# Antibody Fv variants against a gammaproteobacterial GIY-YIG domain-containing protein

Target sequence: MTEPVIWQLYMVQTAAGALYTGITLDVIRRFRQHQQGTGAKALRGKGPLSLQYSSVVGSRAAASRLEYQVKQLTRGKKLQIIASQPASLADWLTQNG

Starting Fv, numbered sequentially along the heavy (H:) and light (L:) chains: VH: QVQLQESGPGLVKPSETLSLTCTVSGFSVSDHYLHWVRQAPGKGLEWLGVIIPSGYTAYNTPFTSRLTISVDTSKNQFSLKLSSVTAADTAVYYCARFDPKVLDHWGQGTLVTVSS VL: EIVLTQSPDFQSVTPKEKVTITCRASQSVPTALHWYQQKPDQSPKLLIKHATTLDSGIPSRFSGSGSGTDFTLTINSLEAEDAATYYCQQNLDAPLTFGQGTKLEIK

Predicted complex (target, then binder):
Amino acid sequence: MTEPVIWQLYMVQTAAGALYTGITLDVIRRFRQHQQGTGAKALRGKGPLSLQYSSVVGSRAAASRLEYQVKQLTRGKKLQIIASQPASLADWLTQNG
Amino acid sequence: QVQLQESGPGLVKPSETLSLTCTVSGFSVSDHYLHWVRQAPGKGLEWLGVIIPSGYTAYNTPFTSRLTISVDTSKNQFSLKLSSVTAADTAVYYCARFDPKVLDHWGQGTLVTVSS
Amino acid sequence: EIVLTQSPDFQSVTPKEKVTITCRASQSVPTALHWYQQKPDQSPKLLIKHATTLDSGIPSRFSGSGSGTDFTLTINSLEAEDAATYYCQQNLDAPLTFGQGTKLEIK
């Protein structure tokens, strides 16, 4: 029996207010990497950073598909996700995407 | 132990600004999603809005022009201001914490009456 | 916005009986539906989260079921302290919305 590999999706806000979307196996560890400047190049020097959203997704393929969909959303729609904090982002996208 | 407590004037005159503060303990306002909900006497619950750790706010549509939610991290408090009040704004006002993905702890509520 | 309609608005019930309260959403909210209990002069208290999960410390006589648009709160053997108003609430999408409430009174 193998432990399921569970990918997560998250959104980070920069000091300037820009929203960054990513996927990872461990949101807390990845966010700390971004805060420390060892994460994504796009976030380096953009601190202070804040974690605005996270949710469990499942497979890497599912998480990647959701990441692509979220990146295509307007800022207003990303802020709606952040405001409602849906447990399932796939469900939110089905109803609003 | 998570606790939230609303405070502010219980009586506000029409056209003035209703101002409430929620003081919290057992957690930091900077780490949580924080909501205001109200309940007119004898009526149901109405969501007013949320403030999130970044300072972003989202408000229920009828209140977008009148409502401000803000946070004071040094006092571990968050606040509600509702401008241009009328008798329709008479209600019990609740602050609430959101974690995880649900309004899990509520303040005791404070009645605000809008009257001349 | 997502409208939640509860049924019934009011019910007078006998202790030890089973009570069923329904909540219907105007559009699907998969499992983003929660139930609260509000006793007179008290704040709402979380009972059921994510449609079916009992919150910590809530008696097992309470249960939640359903998904999508149709949800049910069940009290399997009503006790006197269960006299309260019950609300469903969704957070699939903002604005967050509540049902109009179901008031239970003891006969």

All structures and binding outcomes here were computed predictions, and none was measured experimentally.

## 1. L:P30I

The starting Fv served as the first reference, the running best against which a design was compared. Isoleucine replaced L:Pro30 in CDR-L1, which rested against Asp91 of the target (target residues carry no prefix).

The calculation strongly disfavored this design. No reliable binding pose emerged, so its contacts could not be read. The bulkier, branched side chain may have fitted poorly where the compact proline ring had been.

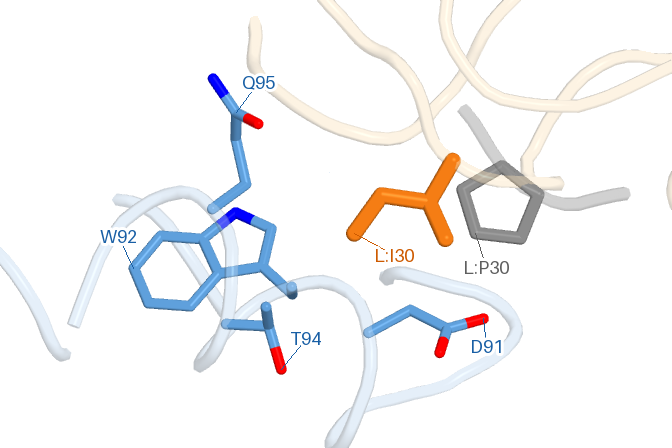
L:P30I, with the old side chain in gray, the new one in orange, and target Asp91, Trp92, Thr94 and Gln95 in blue. The close-ups each come from a single predicted structure, whose polar contacts are dashed; a bond that most other predictions lack is treated as absent in the text.

## 2. L:L92Y

L:Leu92 in CDR-L3 was changed to tyrosine. Its side chain had lain against Asp91, Trp92 and Gln95 on a target helix, while its backbone hydrogen-bonded to Ser84.

The substitution was predicted to diminish binding sharply, and the Fv could not be placed with confidence. A rigid phenol ring was possibly too large for this spot.

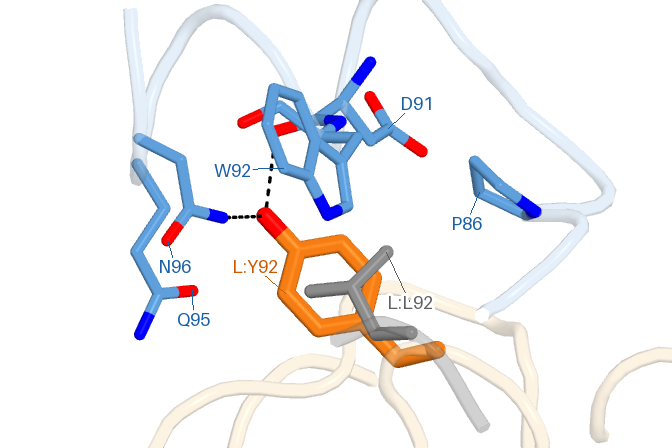
L:L92Y beside target Pro86, Asp91, Trp92, Gln95 and Asn96.

## 3. L:N91K

Lysine took the place of L:Asn91, a CDR-L3 residue that hydrogen-bonded to the backbone of Ser84.

The modelled interface deteriorated severely, leaving no dependable pose. A short amide suits a nearby backbone group, and a long, charged lysine probably could not reproduce that geometry.

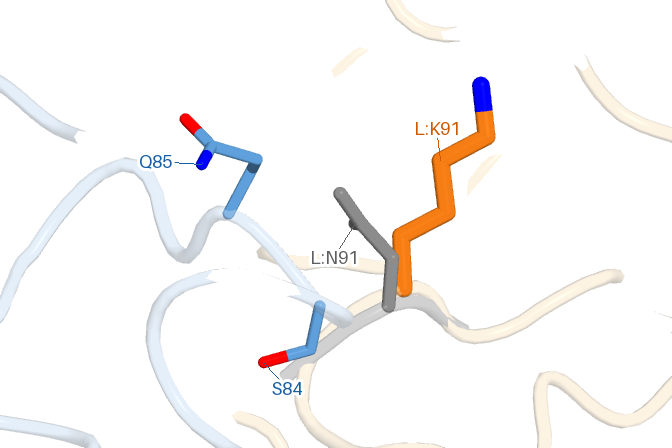
L:N91K laid onto the earlier design's pose, with target Ser84 and Gln85.

## 4. H:F98M

In CDR-H3, H:Phe98 packed against Gln85 in a target loop. This design put methionine there.

The calculation favored it, and it became the reference. H:Met98 kept the contact with Gln85, and L:Asn91 gained a hydrogen bond to the Gln85 backbone. A flexible hydrophobic chain may have let the target loop settle against CDR-L3 more easily than the ring had.

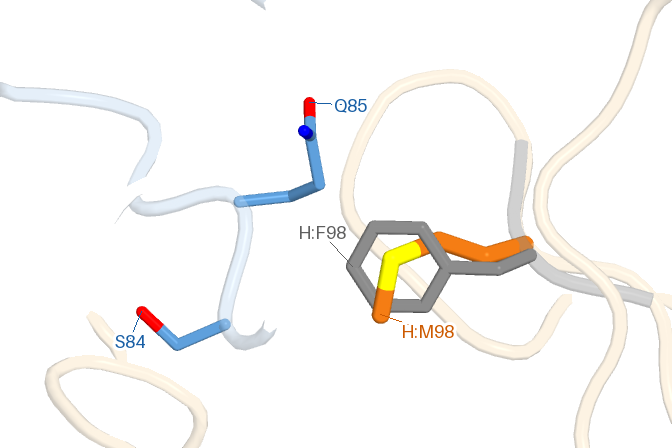
H:F98M next to target Ser84 and Gln85.

## 5. H:K101Y

With H:F98M carried forward, H:Lys101 in CDR-H3 was exchanged for tyrosine. The lysine hydrogen-bonded to Gln85 and the Ser54 backbone, and lay along Gln85, Pro86 and Ala87.

This was expected to reduce affinity greatly. The complex was too uncertain to interpret, but a stiff ring seemed unlikely to replace a slender chain that both followed the loop and donated hydrogen bonds from its tip.

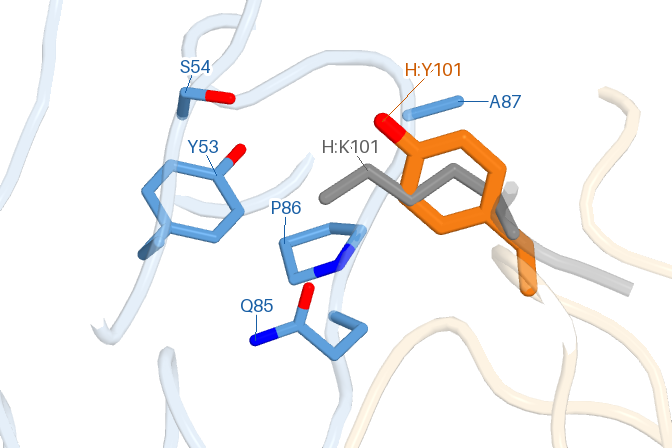
H:K101Y among target Tyr53, Ser54, Gln85, Pro86 and Ala87.

## 6. L:L96M

Methionine was substituted for L:Leu96, which sat against Ser84 from CDR-L3.

The design was heavily disfavored by the calculation and yielded no trustworthy pose. Both residues are hydrophobic and similar in size, which suggested that leucine's branched shape mattered.

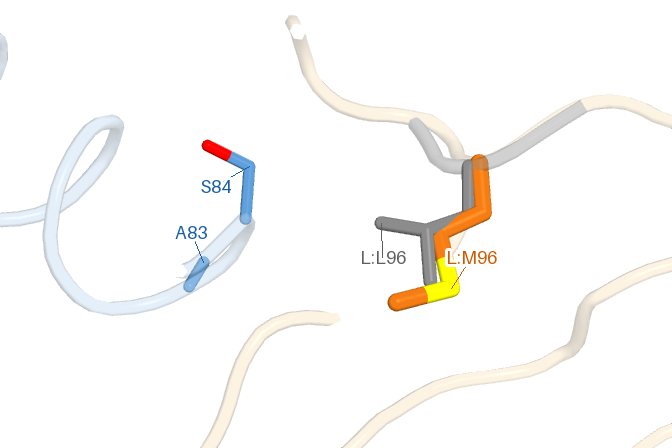
L:L96M superimposed on the earlier design's pose, with target Ala83 and Ser84.

## 7. L:L92F

Phenylalanine replaced L:Leu92, which contacted Asp91, Trp92 and Gln95 and bonded through its backbone to Ser84.

The modelled interface deteriorated. L:Phe92 retained those contacts, and the L:Ser28 backbone gained a hydrogen bond to Gln95. However, H:Lys101 no longer packed against Pro86, nor L:Asp93 against Trp92. As with tyrosine, aromatic bulk may have disturbed the surrounding fit.

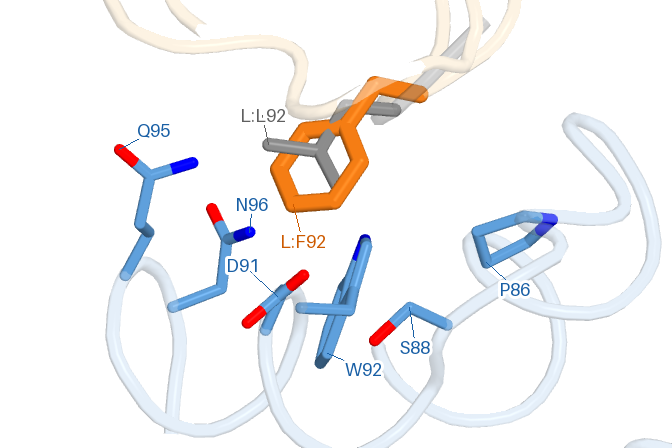
L:L92F with target Pro86, Ser88, Asp91, Trp92, Gln95 and Asn96.

## 8. L:S28V

L:Ser28 in CDR-L1, which only grazed Gln95, became valine.

The substitution was predicted to diminish binding. Valine made equally little contact with Gln95, and L:Asp93 lost its packing against Trp92. The contacts at the substituted position did not explain the result, so the effect may have been indirect.

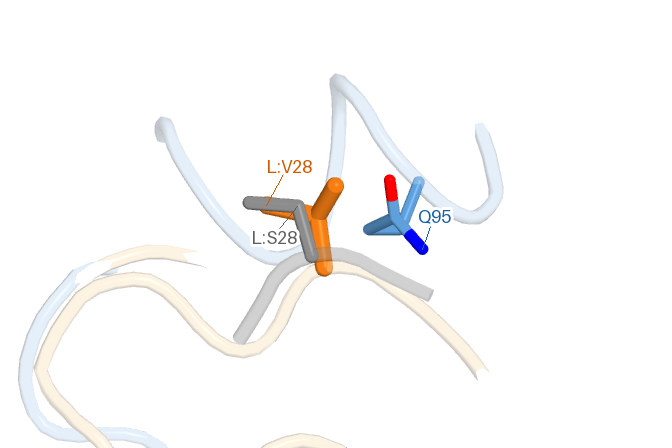
L:S28V near target Gln95.

## 9. H:K101R

This design put arginine at H:Lys101, the residue bridging the Ser54 backbone and the loop from Gln85 to Ala87.

The calculation disfavored it by a wide margin, and no convincing pose was found. Keeping the positive charge was not enough. Together with the tyrosine design, this suggested a site that needed lysine's narrow chain and small amino group.

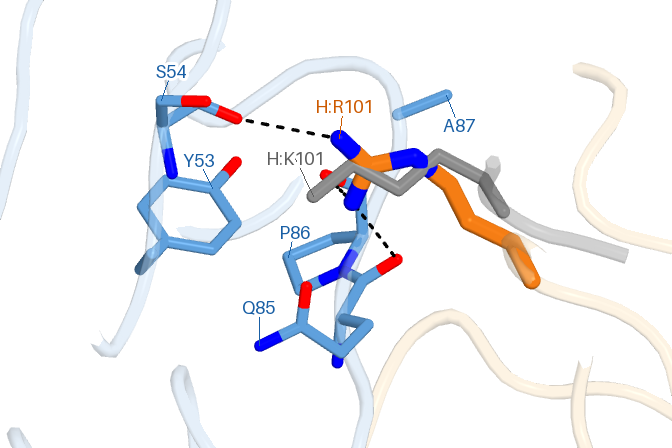
H:K101R among target Tyr53, Ser54, Gln85, Pro86 and Ala87.

## 10. L:P30S

Serine was introduced at L:Pro30, whose ring leaned on Asp91.

The change was expected to reduce affinity, even though L:Ser30 still touched Asp91 and added a hydrogen bond to it. Since isoleucine had also fared poorly, proline's restraint of the CDR-L1 backbone was probably worth more than an extra polar contact.

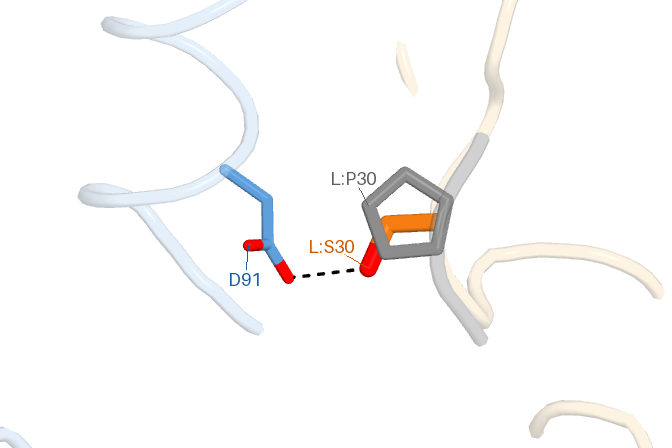
L:P30S beside target Asp91.

## 11. L:L96Q

L:Leu96, in contact with Ser84, was changed to glutamine.

Predicted binding diminished steeply, and the Fv had no well-defined placement. Glutamine is polar and, like methionine, lacks leucine's forked hydrocarbon end, again pointing to a need for that shape.

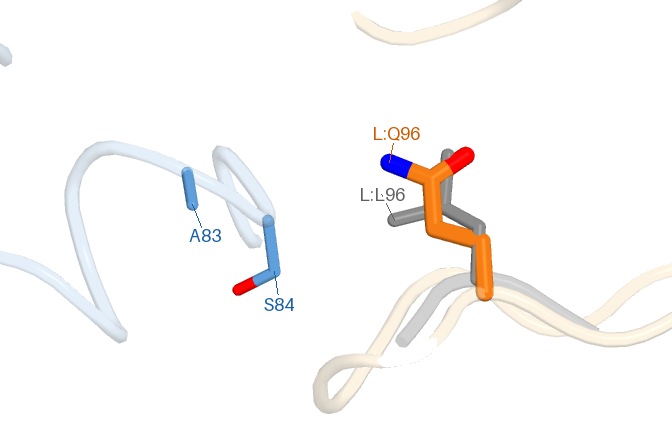
L:L96Q overlaid on the earlier design's pose, with target Ala83 and Ser84.

## 12. L:D93S

Serine replaced L:Asp93 in CDR-L3, which both hydrogen-bonded to Trp92 and packed against it.

The modelled interface deteriorated markedly. L:Ser93 formed a hydrogen bond to Asn96 but gave up both interactions with Trp92. A carboxylate is a good acceptor for tryptophan's ring NH, and serine was probably too short to fill that role.

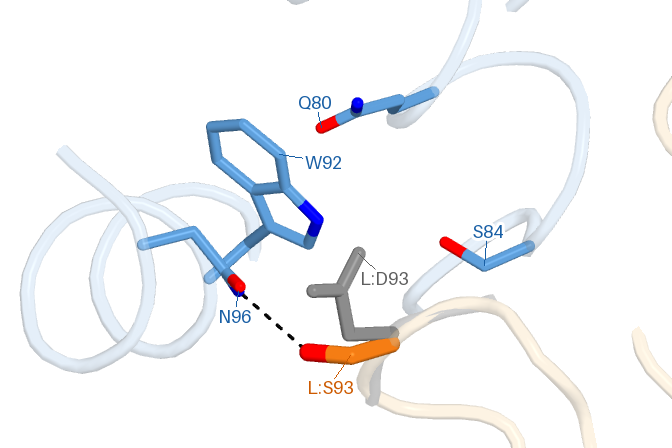
L:D93S with target Gln80, Ser84, Trp92 and Asn96.

## 13. H:Y33N

H:Tyr33 in CDR-H1 was exchanged for asparagine. The tyrosine hydrogen-bonded to the Gln52 backbone and to Gln85, against which it also packed.

The substitution was predicted to boost binding greatly, and it joined H:F98M in the new reference. H:Asn33 bonded instead to the backbone of Ile82 and Ala83. H:Ile52 and H:Tyr56 gained packing against Ala83, and L:Gln27 gained a hydrogen bond to Gln95, while H:Ser54 lost its bond to Gln52. The smaller residue likely let the heavy chain approach the end of this target helix, where backbone carbonyls are often free to accept bonds from an amide.

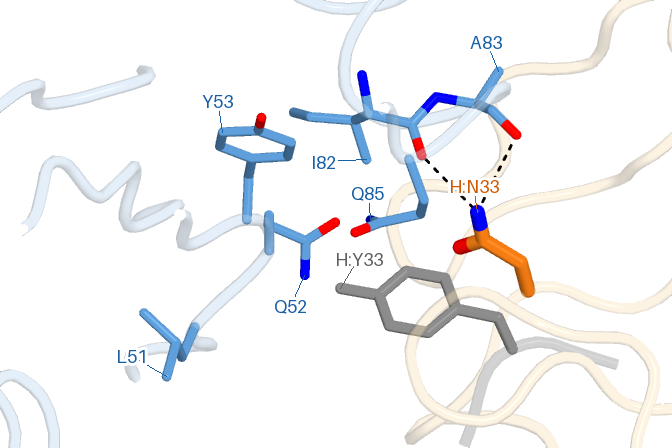
H:Y33N with target Leu51, Gln52, Tyr53, Ile82, Ala83 and Gln85.

## 14. L:N91L

Leucine was placed at L:Asn91, which in this reference hydrogen-bonded to the backbone of both Ser84 and Gln85.

This design was expected to reduce affinity substantially. L:Leu91 merely brushed Ser84, Gln85 and Pro86. The backbone hydrogen bonds from L:Leu92 to Ser84 and from L:Ser28 to Gln95 were lost, as was the packing of L:Leu96 against Ser84. Leucine resembles asparagine in size but has no polar group, so the amide appeared to anchor this part of the light chain.

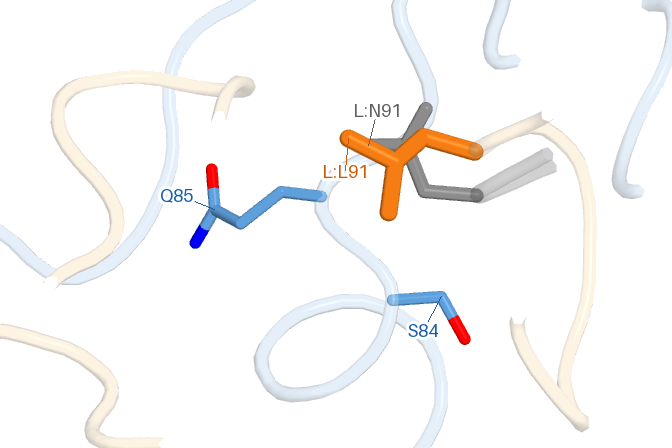
L:N91L next to target Ser84 and Gln85.

## 15. L:L92Q

Glutamine replaced L:Leu92, which at this point lay against Asp91 and Trp92 and bonded through its backbone to Ser84.

The modelled interface improved, and the substitution was kept. L:Gln92 packed against Pro86 and hydrogen-bonded to the backbone of Ala87 and Ser88. H:Tyr56 gained contact with Gln80, and L:Pro30 with Ser88. In exchange, H:Lys101 lost its packing against Pro86 and Ala87, and L:Ser28 its backbone bond to Gln95. A flexible amide could apparently satisfy the target loop's backbone in a way that leucine and the aromatic rings could not.

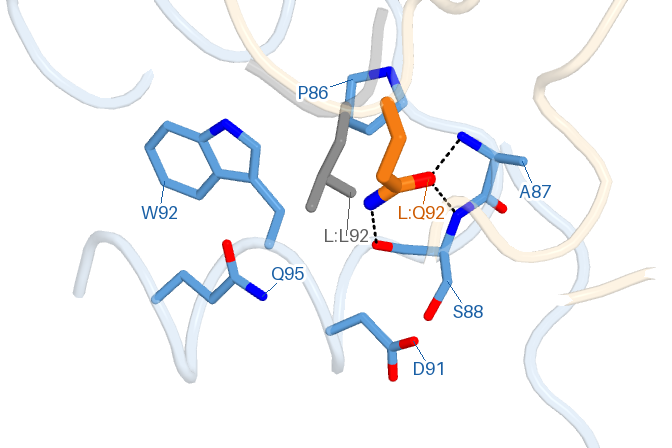
L:L92Q with target Pro86, Ala87, Ser88, Asp91, Trp92 and Gln95.

## The resulting Fv and the target's preferences

The best design overall combined H:Y33N, H:F98M and L:L92Q. The calculation strongly favored it over the starting Fv, and its interface was predicted with confidence.

Its sequence: VH: QVQLQESGPGLVKPSETLSLTCTVSGFSVSDHNLHWVRQAPGKGLEWLGVIIPSGYTAYNTPFTSRLTISVDTSKNQFSLKLSSVTAADTAVYYCARMDPKVLDHWGQGTLVTVSS VL: EIVLTQSPDFQSVTPKEKVTITCRASQSVPTALHWYQQKPDQSPKLLIKHATTLDSGIPSRFSGSGSGTDFTLTINSLEAEDAATYYCQQNQDAPLTFGQGTKLEIK

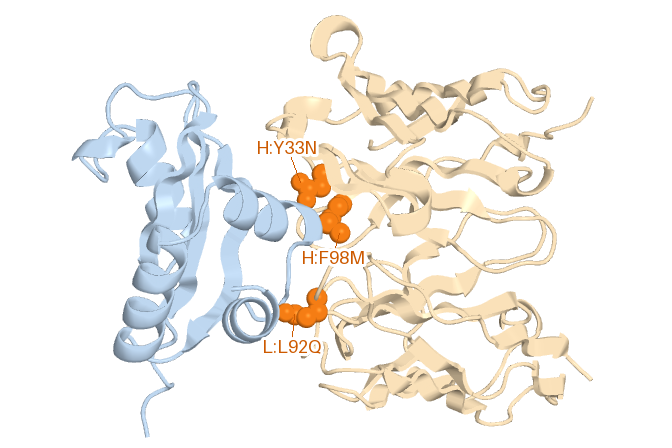
The whole final complex, with the target in pale blue, the Fv in pale orange and the side chains that differ from the start as orange spheres.

Above all, the predictions favored amide side chains that hydrogen-bonded to the target backbone between Ile82 and Ser88: H:Asn33, L:Asn91 and L:Gln92. Around these, they preferred a flexible H:Met98 against Gln85, a slender H:Lys101 linking Ser54 to the Gln85 loop, and a branched L:Leu96 against Ser84. At the following target helix, they favored a rigid L:Pro30 on Asp91 and an acceptor, L:Asp93, at Trp92. H:Ile52 and H:Tyr56 supplied packing along the helix from Leu79 to Ala83, though neither was varied.

The predictions disfavored aromatic rings at H:33, H:98, H:101 and L:92, valine at L:28, and every replacement tried for L:Pro30, L:Asn91, L:Asp93, L:Leu96 and H:Lys101. That included the conservative H:K101R and L:L96M, so matching charge or hydrophobicity alone was not expected to preserve binding.